Engineer: The target is a putative bacterial transcriptional regulator with C-terminal CBS domains, possibly just one domain of it. The site is mostly helical, mixing hydrophobic and charged side chains.

Target sequence: MSIAFEKLKARLLANPKVKAEYDALAPEFEIAAELLRARLRAGLSQAELAARMGTSQSTIARLENGQTLPSTKTLLRFAEATGSKMHVRLSAA

Starting minibinder, 66 residues: PEFPELRAANKLIIKEIEELLERLADLDPDDDPEVVRLLREIVRLFFLADTLEDELERERRRRARR

Predicted complex (target, then binder):
Amino acid sequence: MSIAFEKLKARLLANPKVKAEYDALAPEFEIAAELLRARLRAGLSQAELAARMGTSQSTIARLENGQTLPSTKTLLRFAEATGSKMHVRLSAA
Amino acid sequence: PEFPELRAANKLIIKEIEELLERLADLDPDDDPEVVRLLREIVRLFFLADTLEDELERERRRRARR
């Protein structure tokens, strides 16, 4: 992690409109982040994972970029294809 | 994924975030539908970059342990 990225991050989150959007979108993008991490842990390219799941590389990209919210079925298939286990928790706020 | 590829991807994402911030600075924050779209894109790219930075740090730690 570069010092430049940390400074950019701090500047972005200091903007109230950016912070509010960040907080509102965090749950959706946390799912996307976990999907990306699962693929990277498995050592798979997007094309390789797409082949395992019987879908397109662009579909994988949209899931990992937070452009498409996955169904539970898609989450389970993604977990299986990456050798991951899916655990879901809803915690008190 | 290999360390150089993740680093290259992350650098491009950070550059794109900075470009979007420049475009956002030129817009009327209250009356432009493009402001909402740019904010959402910036946040999306930010989450992606943050995730890649975490993975780069984990890989760096793994290699240092050898």

Analyst: Everything said here about structure and binding comes from computed predictions, not measurements. The binder makes most of its contacts through its second helix.

Engineer: Does Leu39Val with Glu55Gln weaken or strengthen binding?

Analyst: Neither; predicted binding is steady, so the start remains the incumbent, our best design so far. On helix 2, the shorter Val39 keeps target Val18 and Glu21 but loses Lys17. Neutral Gln55 gives up a salt bridge to target Arg37, apparently at little net cost.

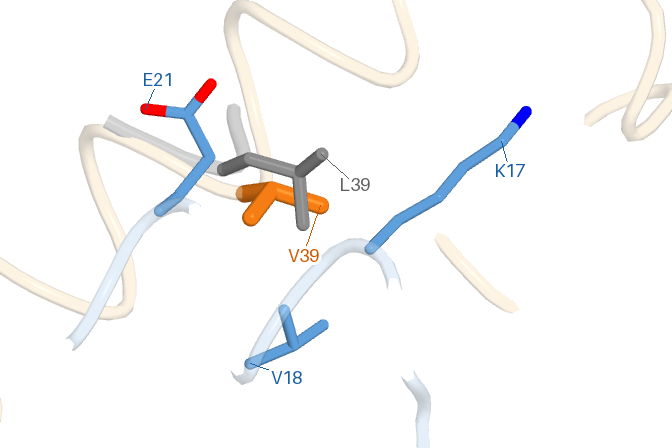
Leu39Val beside target Lys17, Val18 and Glu21, with the old side chain gray, the new one orange and target residues blue. Throughout, dashed lines are the polar contacts of just the one model drawn; the text counts only contacts that most of the models share.

Engineer: I only have budget for improvements. Does Arg40Tyr with Ala49Gly qualify?

Analyst: It doesn't; predicted binding is flat. Tyr40 trades a salt bridge with target Glu28 for contact with Phe29, while Gly49, lacking a side chain, leaves target Phe5. Gains and losses may cancel.

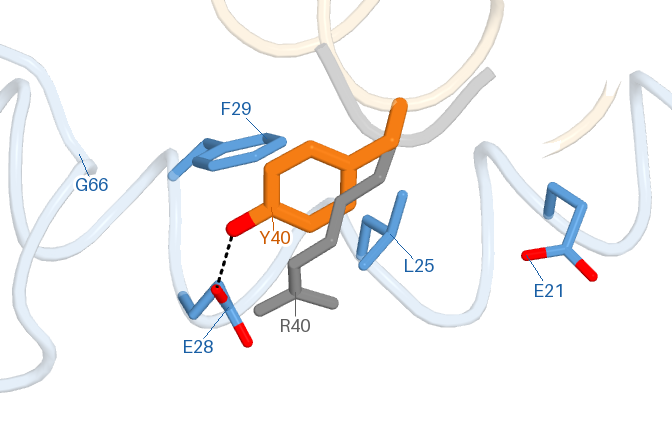
Arg40Tyr with target Leu25, Glu28 and Phe29.

Engineer: Where does Val36Lys with Glu53Ile land relative to the incumbent?

Analyst: Above it in the predictions, so both edits carry forward. On helix 2, Val36 has no stable partner, whereas Lys36 forms a salt bridge with target Glu21. Ile53 loses target Met1 but stays against Phe5, whose ring plausibly prefers a hydrophobic neighbor. Either edit could explain the gain.

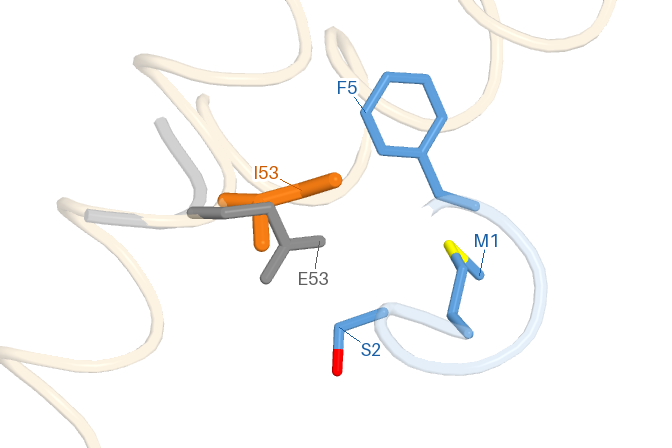
Glu53Ile with target Met1, Ser2 and Phe5.

Engineer: How's binding affected by Glu2Val with Lys36Tyr?

Analyst: It isn't, really, as modelled. Val2, in the binder's opening loop, loses a salt bridge to target Arg39, and Tyr36 rests against target Glu21 without pairing charges. Neither bridge looks essential, though the incumbent stays.

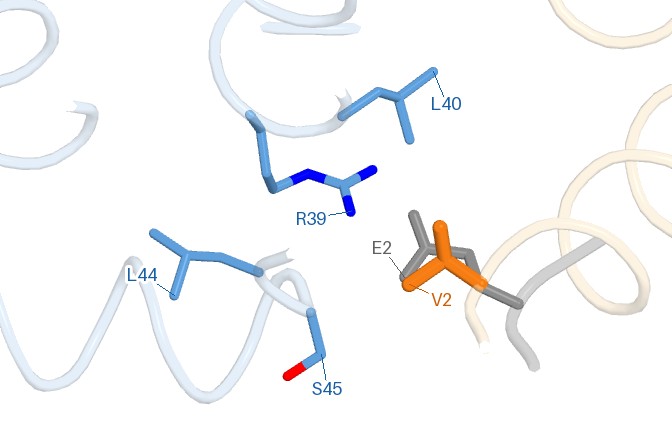
Glu2Val with target Arg39 and Leu40.

Engineer: Is the interaction likely to be reinforced by Glu2Leu with Arg44Gln?

Analyst: No, it is predicted to be undermined. Leu2 exchanges the bridge to target Arg39 for contact with Leu40, Gly43 and Leu44. On helix 2, Gln44 keeps the hydrogen bond to target Asn65's backbone but no longer reaches Gly66 or Gln67. Arginine's length may matter at that target loop.

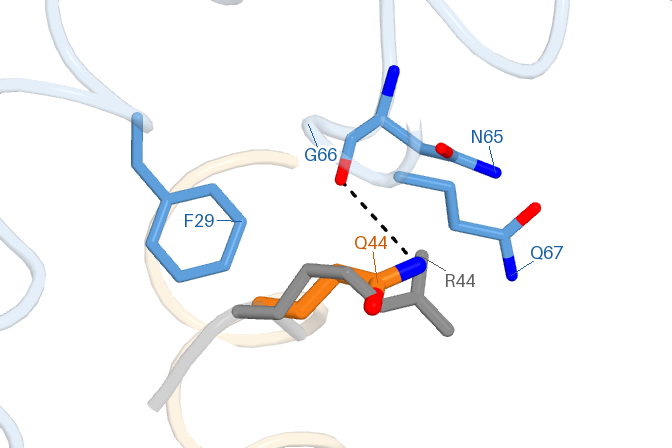
Arg44Gln with target Phe29, Asn65, Gly66 and Gln67.

Engineer: I need a binder at least as good as the incumbent. Does Ile17Val with Leu48Ala clear that bar?

Analyst: No, its predicted binding falls short. On helix 1, position 17 goes from grazing target Phe5 to touching Leu8. Ala48 loses target Asn65, and binder Arg44 loses its hydrogen bond there too, suggesting that Leu48 helps position the arginine a helical turn away.

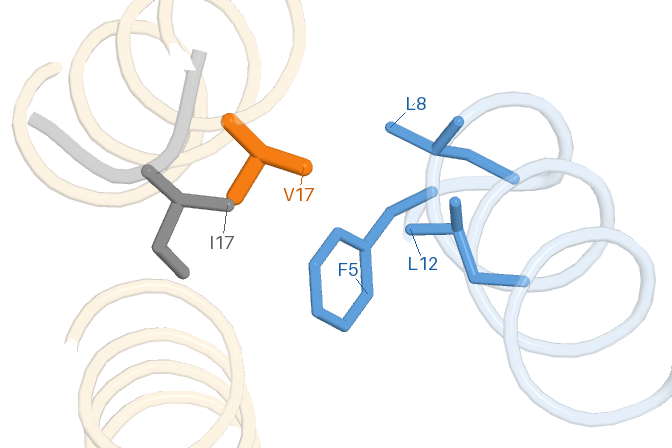
Ile17Val with target Phe5, Leu8 and Leu12.

Engineer: Does Glu2Lys with Thr51Ile weaken or strengthen binding?

Analyst: It greatly weakens predicted binding. Lys2 reverses a charge and loses the bridge to target Arg39. On helix 2, Thr51 nestles against target Ala33, Leu36 and Arg37; the bulkier Ile51 loses Arg37. Binder Arg44 also loses much of its hold on the target loop. The trial doesn't separate the two edits.

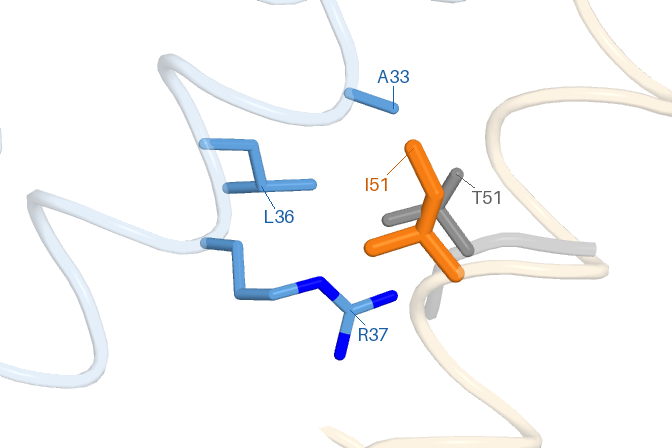
Thr51Ile with target Ala33, Leu36 and Arg37.

Engineer: Does Arg44Gln with Thr51Ile qualify for my improvements-only budget?

Analyst: It doesn't; computed binding drops sharply. Gln44 retains only target Phe29, and Ile51 again misses target Arg37. Binder Val43 and Leu52 shed contacts too, so the helix may sit less snugly.

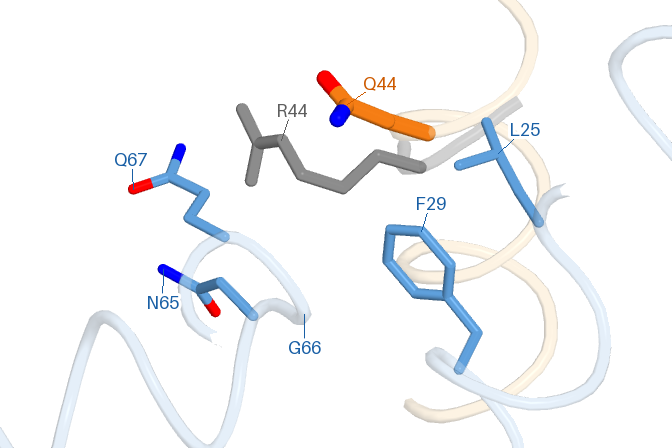
Arg44Gln with target Leu25, Phe29 and Asn65 through Gln67.

Engineer: Where does Phe47Val with Thr51Tyr land against the incumbent?

Analyst: Far below it, by prediction. In the incumbent, Phe47 lies among target Tyr22, Ala26 and Phe29. Shrinking it while enlarging binder position 51 could spoil the fit, but the variant can't be placed reliably, so its contacts are unknown.

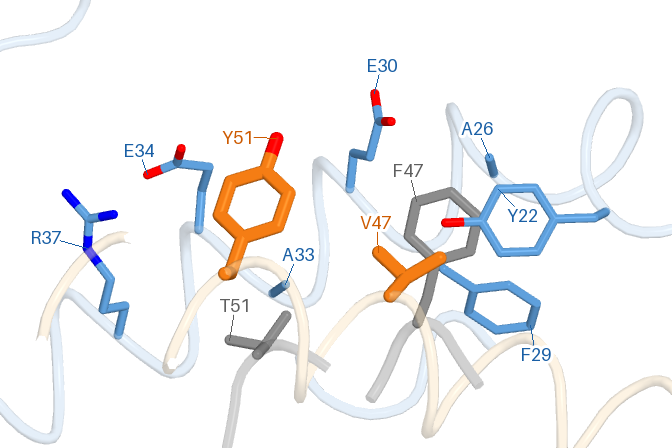
Phe47Val and Thr51Tyr with target Tyr22, Phe29, Ala33 and Arg37.

Engineer: How's binding affected by Arg44Gln with Asp50Glu?

Analyst: Negatively, the predictions say. Gln44 loses the hydrogen bond to target Asn65 and contact with Gly66 and Gln67. On helix 2, Glu50 keeps aspartate's bridge to target Lys9 and adds contact with Phe5. The losses point toward the arginine's removal, though that is an inference.

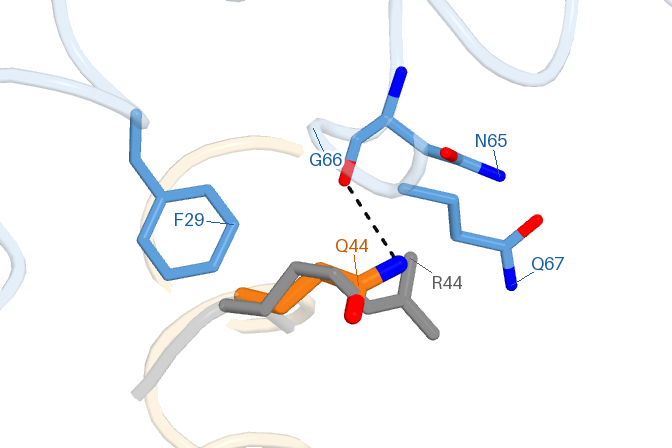
Arg44Gln with target Phe29 and Asn65 through Gln67.

Engineer: Is Leu48Thr with Thr51Tyr likely to reinforce the interaction?

Analyst: No, it is expected to undermine it badly. Thr48 leaves target Asn65, and binder Arg44 again loses its hydrogen bond. Tyr51 touches target Leu40 in place of Ala33, perhaps because the ring can't fit where threonine sits.

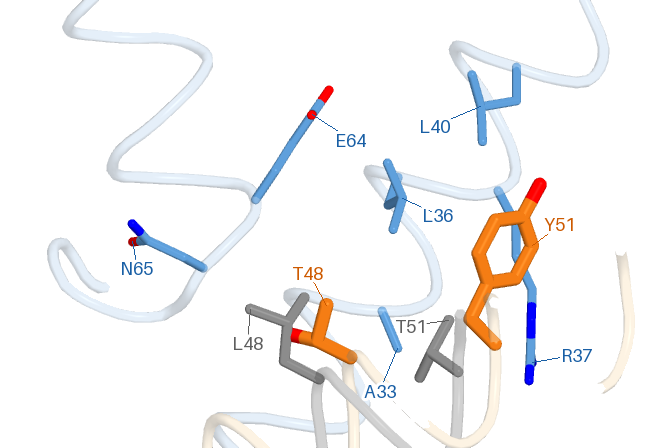
Thr51Tyr and Leu48Thr with target Ala33, Leu36, Arg37, Leu40 and Asn65.

Engineer: Does Lys11Gln with Phe47Leu at least match the incumbent?

Analyst: No, it falls short in the predictions. Position 11, on helix 1, has no lasting target contact either way. Leu47 keeps target Tyr22 and Phe29 but swaps Ala26 for Leu25, while binder Val43 and Arg44 both lose target Phe29. A phenyl ring probably fills this aromatic patch better.

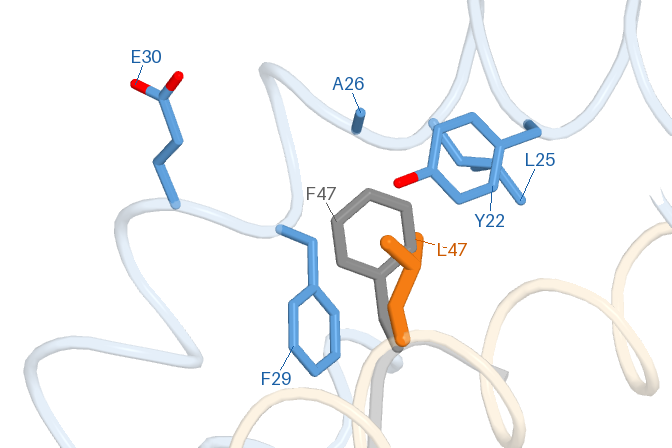
Phe47Leu with target Tyr22, Leu25, Ala26 and Phe29.

Engineer: Does Ala49Val with Asp50Tyr weaken or strengthen binding?

Analyst: It weakens modelled binding. Val49 touches target Phe5, as alanine does. Tyr50 reaches that ring too, but forfeits the salt bridge to target Lys9. The bridges from binder Asp30 and Lys36 also disappear, so lost charge pairing may outweigh the added packing.

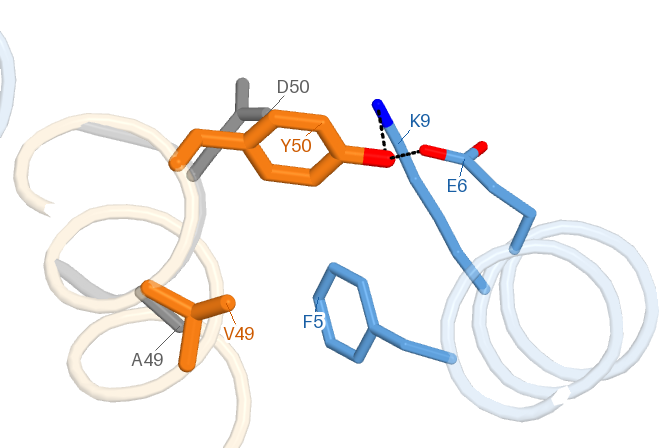
Asp50Tyr and Ala49Val with target Phe5, Glu6 and Lys9.

Engineer: Does Asp30Tyr with Arg44Tyr qualify as an improvement worth paying for?

Analyst: It doesn't; predicted binding falls steeply. In the binder's connecting loop, Tyr30 loses the bridge to target Lys17 and finds no replacement. Tyr44 keeps target Phe29 and Asn65 but loses Gly66, Gln67 and the backbone hydrogen bond. Both rings seem poor substitutes for the charged groups.

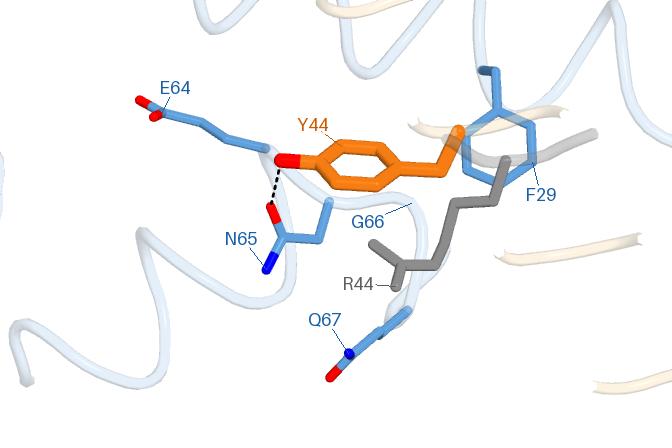
Arg44Tyr with target Phe29 and Glu64 through Gln67.

Engineer: Where does Lys11Trp with Thr51Asp land relative to the incumbent?

Analyst: Far below it, as computed. No dependable bound arrangement emerges, so contacts can't explain the drop. Binder Lys11 has no stable target contact to lose, whereas Asp51 would put a charge beside hydrophobic target Ala33 and Leu36, which could be costly.

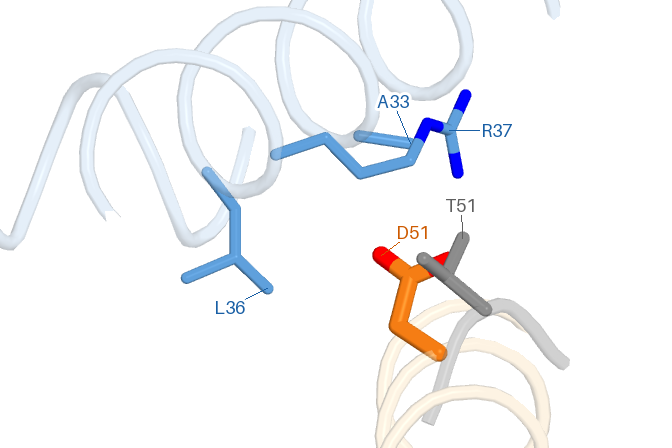
Thr51Asp with target Ala33, Leu36 and Arg37.

Engineer: How's binding affected by Pro29Leu with Asp50Glu?

Analyst: Positively, by a large predicted margin, making this the incumbent. In the connecting loop, Leu29 lies against target Lys17, which proline only brushes. The longer Glu50 keeps the bridge to target Lys9, reaches Phe5 and escapes the like charge of Glu6. Binder Glu55 also gains a bridge to target Arg41. Asp50Glu fares worse when paired with Arg44Gln, so its partner matters, and neither edit here earns sole credit.

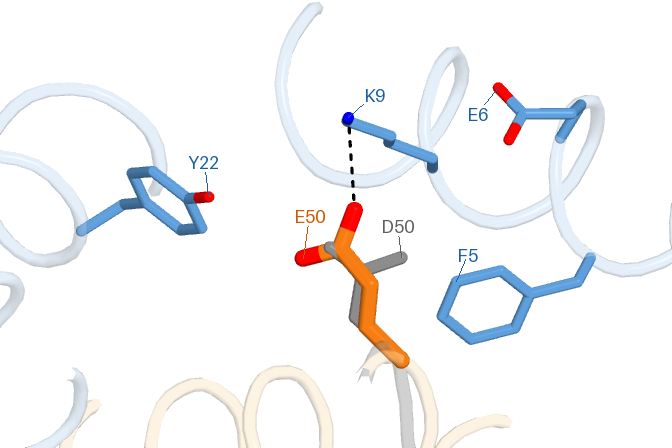
Asp50Glu with target Phe5, Glu6, Lys9 and Tyr22.

Engineer: Which design is best overall?

Analyst: The one carrying Pro29Leu, Val36Lys, Asp50Glu and Glu53Ile. It is predicted to bind far better than the start, with a confidently modelled interface.

Its sequence: PEFPELRAANKLIIKEIEELLERLADLDLDDDPEVKRLLREIVRLFFLAETLIDELERERRRRARR

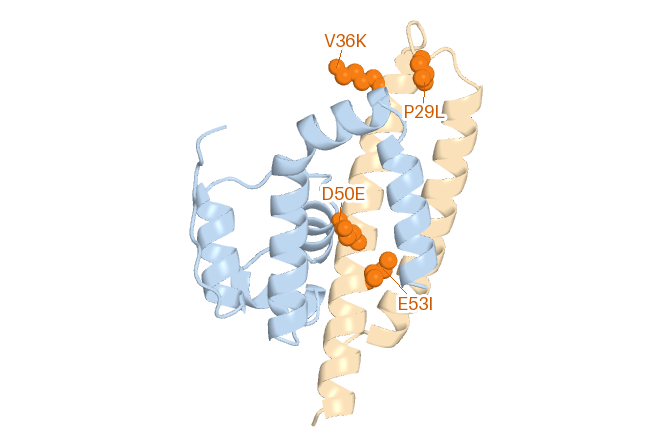
The final complex, with the target pale blue, the binder pale orange and side chains that differ from the start as orange spheres.

Engineer: What does this target want from a binder?

Analyst: The predictions favor a hydrophobic face on helix 2, with binder Val43 and aromatic Phe47 against target Tyr22 and Phe29, and binder Phe46 and Ile53 against target Phe5. They favor a long hydrogen-bond donor, binder Arg44, with Leu48 beside it at target Asn65, and a small, uncharged Thr51 against target Ala33, Leu36 and Arg37.

Around that core, binder acids meet target bases: Asp30 with Lys17, Glu50 with Lys9, and Asp54 and Glu55 with Arg37. Binder Leu29 adds packing on target Lys17. The bridges from binder positions 2, 36, 40 and 55 appear more negotiable.

The predictions disfavor replacing binder Arg44, shrinking Phe47 or Leu48, putting bulk or a negative charge at 51, and trading the acids at 30 or 50 for tyrosine. Since every trial pairs two edits, these preferences for single positions remain inferences.